Fitting a nanobody to a putative Se/S carrier protein-like domain

The surface this nanobody covers takes in the target's proline-containing N-terminal stretch, a short helix bearing both hydrophobic and acidic side chains, and neighbouring loops and strands. The target is a putative Se/S carrier protein-like domain-containing protein from Actinomycetota, and the sequence may be just one domain of it.

Target sequence: MREPTVPYVVYGFGSTHDALVGERTLLEADVTTVTIPTPKGIGGLCGISLRVPWLEGADADVALLRAGCRWTARIEMLDF

Starting nanobody: EVQLVESGGGLVQAGGSLRLSCVASGIISIRATLAWYRQPPGNERDWVATIFRGSTKYADSVKGRFTVSRDNAKNTLYLQMNSLEPEDTATYYCWDERQRIWGQGTLVTVSS

The two are predicted to dock like this:
Amino acid sequence: MREPTVPYVVYGFGSTHDALVGERTLLEADVTTVTIPTPKGIGGLCGISLRVPWLEGADADVALLRAGCRWTARIEMLDF
Amino acid sequence: EVQLVESGGGLVQAGGSLRLSCVASGIISIRATLAWYRQPPGNERDWVATIFRGSTKYADSVKGRFTVSRDNAKNTLYLQMNSLEPEDTATYYCWDERQRIWGQGTLVTVSS
Repeated sequence: MREPTVPYVVYGFGSTHDALVGERTLLEADVTTVTIPTPKGIGGLCGISLRVPWLEGADADVALLRAGCRWTARIEMLDF
Repeated sequence: EVQLVESGGGLVQAGGSLRLSCVASGIISIRATLAWYRQPPGNERDWVATIFRGSTKYADSVKGRFTVSRDNAKNTLYLQMNSLEPEDTATYYCWDERQRIWGQGTLVTVSS
């Protein structure tokens, strides 16, 4: 059984501070980043999340890890 | 500033092929993620394919039949569609993830 392939990765954070640091980190790394309301069903505490095109996800992962910016959730989703 | 214009749509018989083009009126970042979406009549817009630099990703429904590519020198995104099925009938749109802009769309009709 195959599920639809999703074109985005969403990073959720435990605090607004971490989300804002994450946003700055990704923008400075030239990763396409959109700040969105946290999708339902994510266990994160913060109301904002960062959406990145799926194909840029590896670049985003590297940038966030190098900056010590830990996400609480990382999910793949389709979004318009 | 930047506008995206799709072309290459038309009427084709099942099993046929078409190549769609999406030309940008301005400079698209080499680091832009570009995508094709389609909207079947009476339905919502569905993701089809994405390209970022040399990497591609496809929806399961088109994998193996459609190929996305880009020519950075021409500011053009392509979608090669082979083995077309009536279910591929839709208006096809290109999308720039960085600029968050849509093209106007090009209609593809696949007849049996």

Every structure and effect described here is computed, not measured. Residues are numbered sequentially along each chain, not by an antibody scheme. Each trial mutates the nanobody and is compared with the parent, the best design up to that point.

Trial 1. What happens with aspartate in place of Glu97 and proline in place of Arg98, both in CDR3?

Result: Computed binding goes down sharply. In the parent, Glu97 hydrogen-bonds to target Tyr8 and rests against target Pro53, while Arg98 forms a salt bridge with target Asp30 and a hydrogen bond with target Thr32. The variant cannot be placed reliably. Aspartate's shorter reach or proline's lack of charge and hydrogen-bond donors could be responsible.

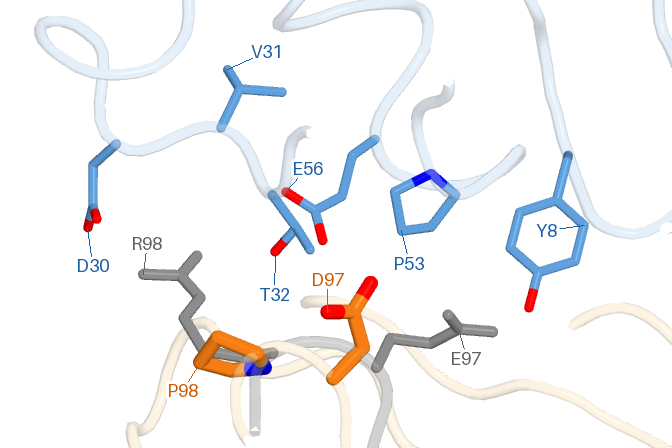
Asp97 and Pro98 overlaid on the parent's pose near target Tyr8, Asp30 and Thr32, with old side chains gray, new ones orange and target residues blue. These views use one predicted model apiece and draw its polar contacts as dashes; some don't hold up in repeat predictions, and the text doesn't count them.

Trial 2. What about isoleucine in place of Glu97 and lysine in place of Arg98?

Result: The pair is strongly disfavored by the calculation, and no dependable pose emerges. Lysine keeps the positive charge but lacks arginine's broad hydrogen-bonding head, and isoleucine's side chain cannot hydrogen-bond to target Tyr8. Either loss may matter.

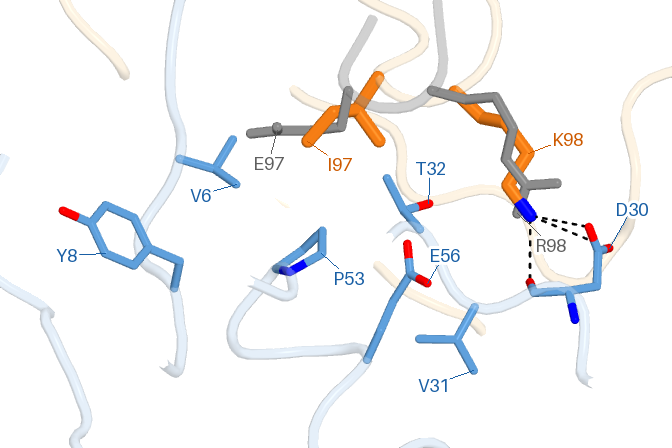
Ile97 and Lys98 replacing Glu97 and Arg98, with target Tyr8, Asp30, Thr32 and Pro53.

Trial 3. How does tyrosine in place of Phe52, in CDR2, fare?

Result: Computed binding is about unchanged, so the parent stays. Both rings lie against target Leu55 and Glu56, and the new hydroxyl hydrogen-bonds to target Asp59. Changes elsewhere, including loss of the bond from Glu97 to target Tyr8, may offset that gain.

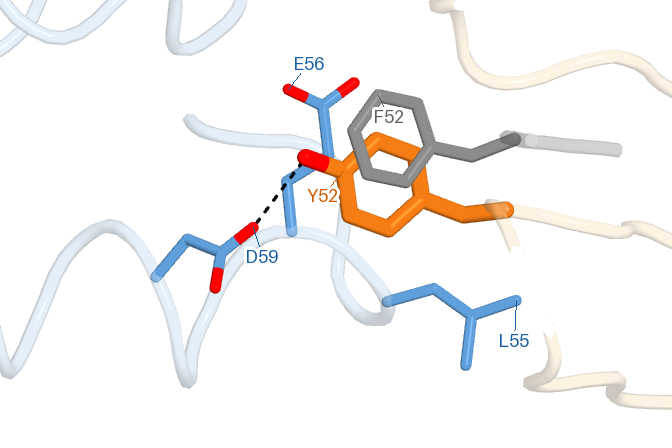
Tyr52 replacing Phe52, with target Leu55, Glu56 and Asp59.

Trial 4. What follows from leucine in place of Phe52 and lysine in place of Arg100, in CDR3?

Result: The variant underperforms badly in silico, with no trustworthy pose. Leucine may cover target Leu55 and Glu56 less well than a flat ring does. Arg100, which touches target Val34 and sits near the like-charged target Arg51, changes too, so the cause is not isolated.

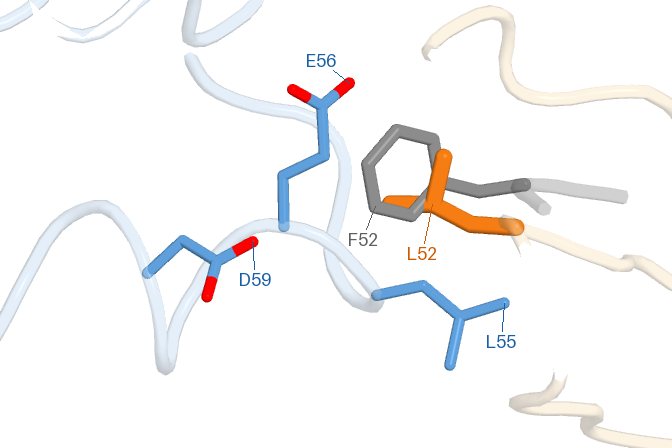
Leu52 replacing Phe52, with target Leu55, Glu56 and Asp59.

Trial 5. What if tyrosine in place of Phe52 comes with arginine in place of Gln99, in CDR3?

Result: Computed binding goes up, and both mutations enter the parent. Tyr52 again reaches target Asp59. Since tyrosine alone is neutral, Arg99 appears to make the difference, although neither it nor the glutamine steadily contacts the target. Its effect may be indirect: the pose shifts, binder Asp46 pairs with target Arg2, and binder Glu97 leaves target Tyr8.

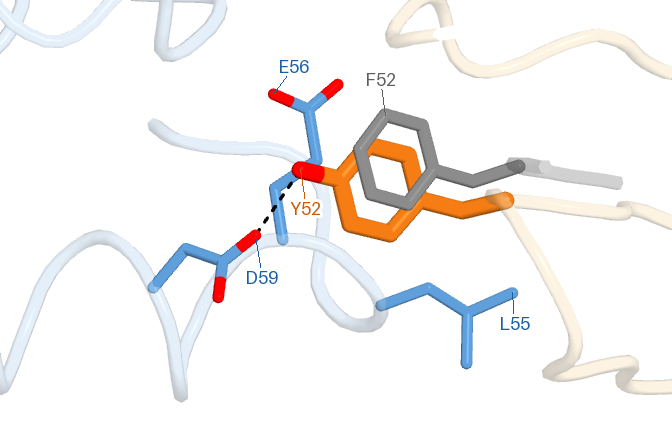
Tyr52 replacing Phe52, with target Leu55, Glu56 and Asp59.

Trial 6. What does threonine in place of Ala35, in CDR1, do?

Result: It underperforms the parent in silico. Alanine only grazes target Val6, and threonine makes no lasting contact. Binder Thr50 loses touch with target Val6, and binder Glu97 loses a hydrogen bond to target Thr5, suggesting that the larger side chain disturbs its neighbours.

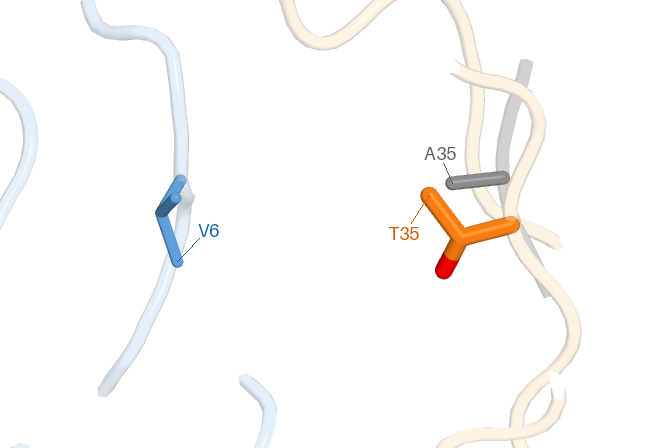
Thr35 replacing Ala35, with target Val6.

Trial 7. How does the design respond to arginine in place of Trp95, in CDR3?

Result: Computed binding goes up markedly, and Arg95 is carried forward. Tryptophan presses against target Pro4, whereas arginine hardly reaches it. Binder framework residues Tyr37 and Arg45 now meet that proline, and Trp47 meets target Val6, though some polar contacts are lost. Removing the bulky ring plausibly lets the target's N-terminal stretch settle against the framework.

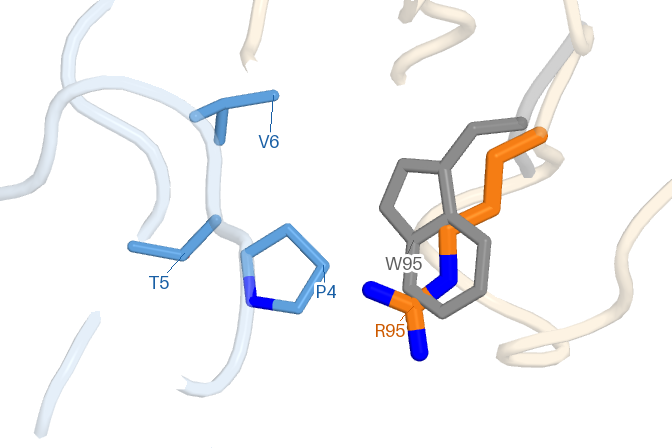
Arg95 replacing Trp95, with target Pro4, Thr5 and Val6.

Trial 8. What comes of phenylalanine in place of both Tyr52 and Arg100?

Result: The calculation strongly disfavors the pair and finds no convincing pose. The hydroxyl that bonds to target Asp59 is gone, and a charged residue that only skims target Thr33 and Val34 turns hydrophobic. The earlier tie between the rings at 52 hints at position 100, but that tie comes from a different parent.

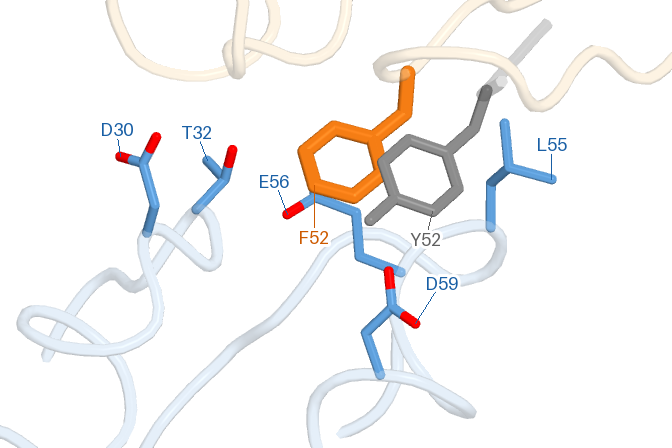
Phe52 replacing Tyr52, with target Leu55, Glu56 and Asp59.

Trial 9. And arginine in place of the binder's Thr33, in CDR1?

Result: Computed binding drops steeply, and the placement becomes uncertain. Threonine fits against target Pro53 and hydrogen-bonds to target Glu56. Although arginine complements that glutamate's charge, it is probably too large for the space.

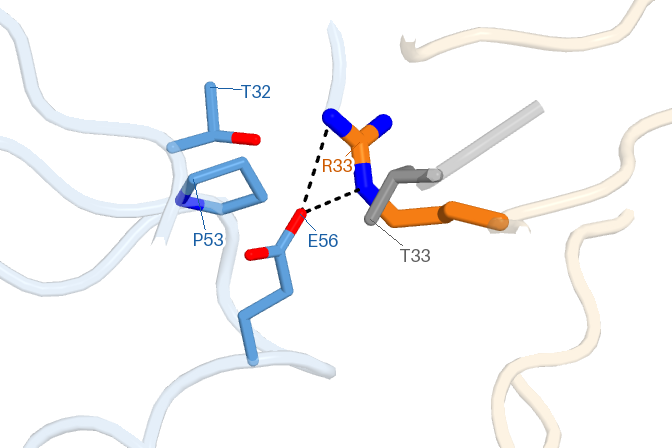
Arg33 replacing binder Thr33, with target Thr32, Pro53 and Glu56.

Trial 10. What is the effect of glycine in place of Ser29, in CDR1, and valine in place of Arg95?

Result: The variant underperforms by a wide margin in silico and has no reliable pose. In the parent, Ser29 only brushes target Asp30, as Arg95 does target Pro4, so the contacts do not explain the loss.

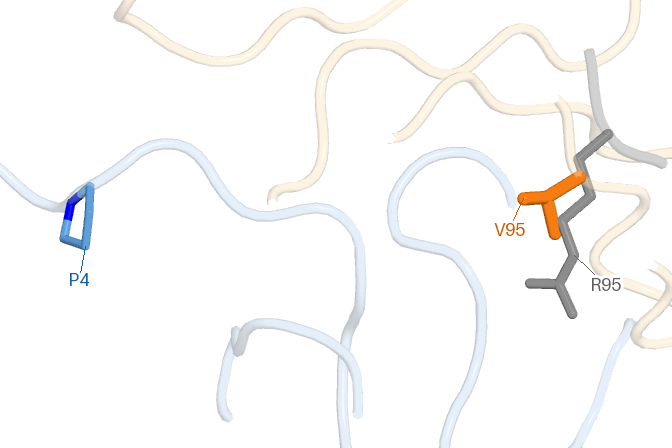
Val95 replacing Arg95, with target Pro4.

Trial 11. What happens with methionine in place of Thr50, in CDR2, and lysine in place of Arg100?

Result: This variant outperforms the parent in silico and replaces it. Met50 keeps threonine's contacts with target Val6 and Leu55 and extends to target Pro7, as suits a longer nonpolar side chain on a hydrophobic patch. Lys100 stays at the fringe, by target Val34. Binder Thr33 gains a backbone hydrogen bond to target Glu56, while binder Arg31 loses its salt bridge to target Asp59. Fuller packing is a plausible reason, but neither mutation is tested alone.

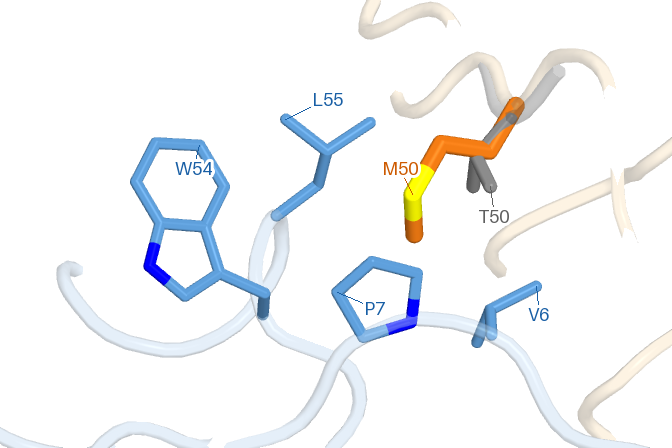
Met50 replacing Thr50, with target Val6, Pro7, Trp54 and Leu55.

Trial 12. How do lysine in place of Arg31, in CDR1, and glutamine in place of Lys100 fare?

Result: Computed binding goes far down. Lys31 keeps the salt bridge to target Asp30 and Gln100 leans on target Val34, so the local contacts do not account for it. The shifted pose may, since binder Tyr37 comes away from target Pro4 and Thr5.

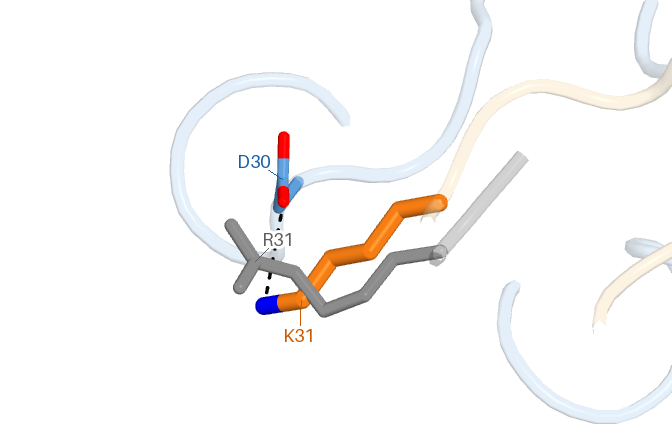
Lys31 replacing Arg31, with target Asp30.

Trial 13. What about histidine in place of Ala32, in CDR1, and tyrosine in place of Arg98?

Result: The calculation rates variant and parent about equal, and the parent is kept. Position 32 has little contact either way. Tyr98 gives up arginine's salt bridges to target Asp30 and Glu56, yet still lies against target Asp30 and Thr32 and hydrogen-bonds to the aspartate. Shape and hydrogen bonding may therefore stand in for charge here.

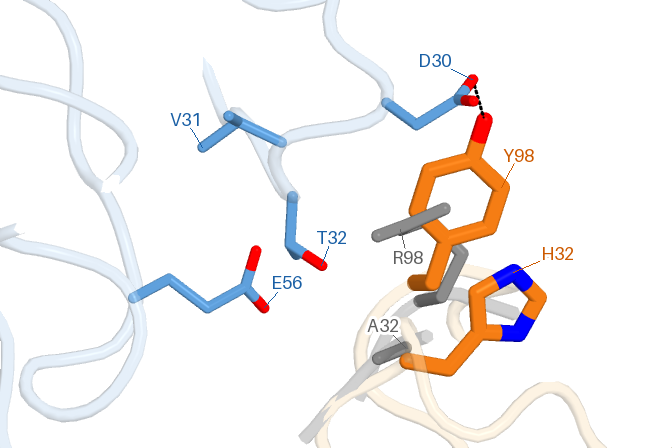
Tyr98 and His32 replacing Arg98 and Ala32, with target Asp30, Thr32 and Glu56.

Trial 14. What do proline in place of Ala35 and leucine in place of Lys100 bring?

Result: They are heavily disfavored by the calculation. Pro35 meets target Val6 more fully than alanine does, while Leu100 loses lysine's faint contact with target Val34. Elsewhere, target Asp30 loses its salt bridge with binder Arg31 and its packing with binder Arg98. Proline may distort the backbone, though leucine could also contribute.

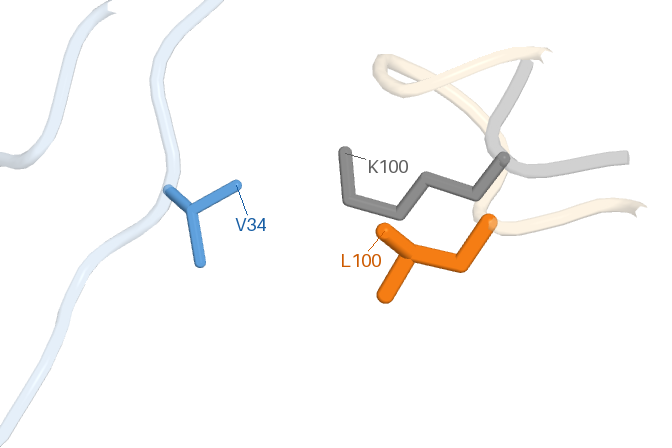
Leu100 replacing Lys100, with target Val34.

Trial 15. What follows from asparagine in place of both Arg53 and Thr56, in CDR2?

Result: Computed binding falls a long way, leaving no credible pose. Arg53 forms a salt bridge with target Asp59 that neutral asparagine cannot make, whereas Thr56 scarcely meets target Leu55. The lost charge is a possible cause, but this pair cannot establish it.

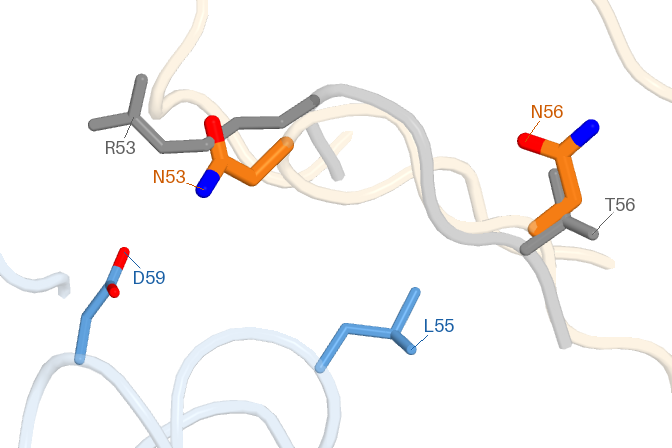
Asn53 and Asn56 overlaid on the parent's pose, with target Leu55 and Asp59.

Trial 16. How about aspartate in place of Tyr52 and lysine in place of Arg98?

Result: In silico, the variant greatly underperforms. The pose shifts, and Asp52 touches target Trp54 instead of Leu55, Glu56 and Asp59. Lys98 keeps the salt bridges to target Asp30 and Glu56 but loses target Thr32. A small acid probably suits this acidic helix poorly, and lysine may add to the cost.

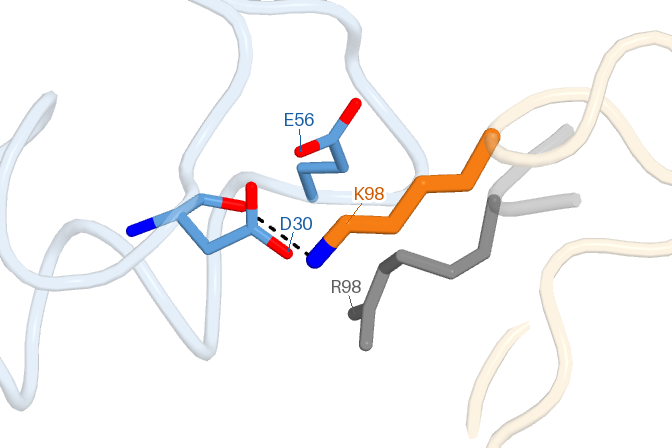
Lys98 replacing Arg98, with the parent overlaid on the new pose beside target Asp30 and Glu56.

Trial 17. What does glycine in place of Arg53 do?

Result: Computed binding goes down steeply, and the complex cannot be modelled with confidence. This single mutation isolates position 53 and suggests that its salt bridge to target Asp59 matters, although glycine may also loosen the loop.

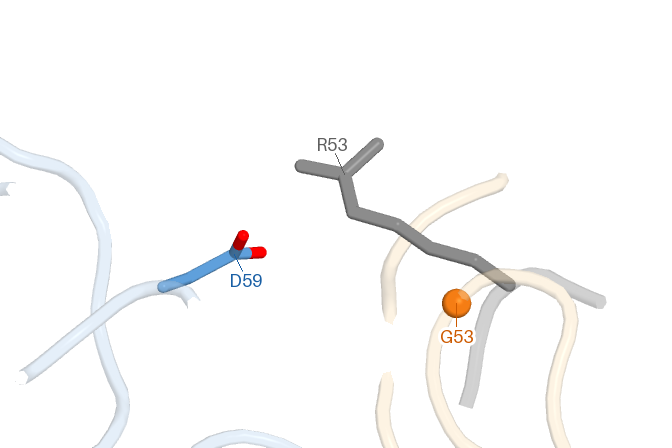
Gly53 overlaid on the parent's pose, with target Asp59.

Trial 18. What happens with aspartate in place of Lys57, in CDR2, and isoleucine in place of Arg98?

Result: The calculation strongly disfavors the variant, whose pose is unresolved. In the parent, Lys57 stretches along target Pro7, Trp54 and Leu55, which a short aspartate is unlikely to match. Isoleucine cannot reproduce arginine's polar bonds to target Asp30, Thr32 and Glu56. Either mutation could be responsible.

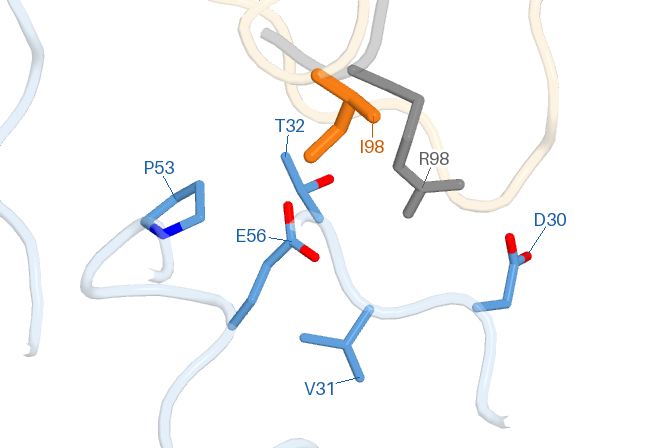
Ile98 overlaid on the parent's pose, with target Asp30, Thr32 and Glu56.

The best design overall comes from trial 11. It carries methionine in place of Thr50, tyrosine in place of Phe52, arginine in place of both Trp95 and Gln99, and lysine in place of Arg100. It far outperforms the starting nanobody in silico, and its interface is predicted with confidence.

Final nanobody: EVQLVESGGGLVQAGGSLRLSCVASGIISIRATLAWYRQPPGNERDWVAMIYRGSTKYADSVKGRFTVSRDNAKNTLYLQMNSLEPEDTATYYCRDERRKIWGQGTLVTVSS

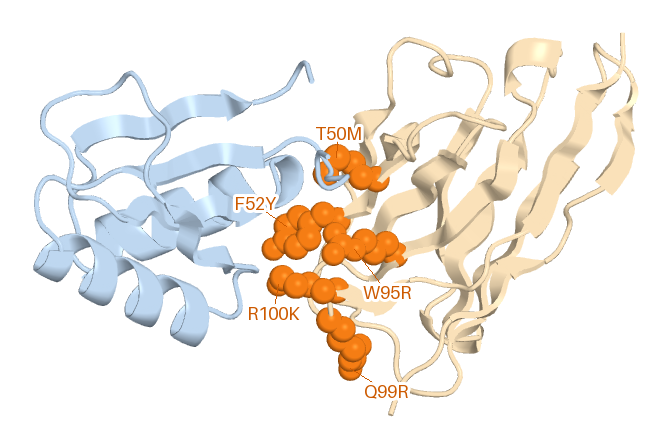
The whole final complex, with the target pale blue, the binder pale orange and the side chains that differ from the start as orange spheres.

What does this target want from a binder? Along the target's Pro4 to Pro7 stretch, the predictions favor a largely nonpolar surface built from binder Tyr37, Trp47, Met50 and Trp102, with the long side chains of Arg45 and Lys57 alongside. They prefer arginine to tryptophan at 95, apparently to leave room, and a small alanine at 35.

Against the target's acidic residues, they favor positive charges and hydrogen-bond donors: Arg31 and Arg98 at target Asp30, a compact Thr33 at target Glu56, and Arg53 at target Asp59. Position 52 is best kept aromatic, lying over target Leu55 and Glu56. Tyrosine is tolerated at 98, at least alongside His32, and Arg99 seems to help without steady contact.

The predictions argue against bulk at binder position 33, threonine at 35 and removal of Arg53. Variants that lose the ring at 52, carry proline, isoleucine or lysine at 98, or drop the positive charge at 100 are also disfavored, though each of those mutations is seen only in combination with another.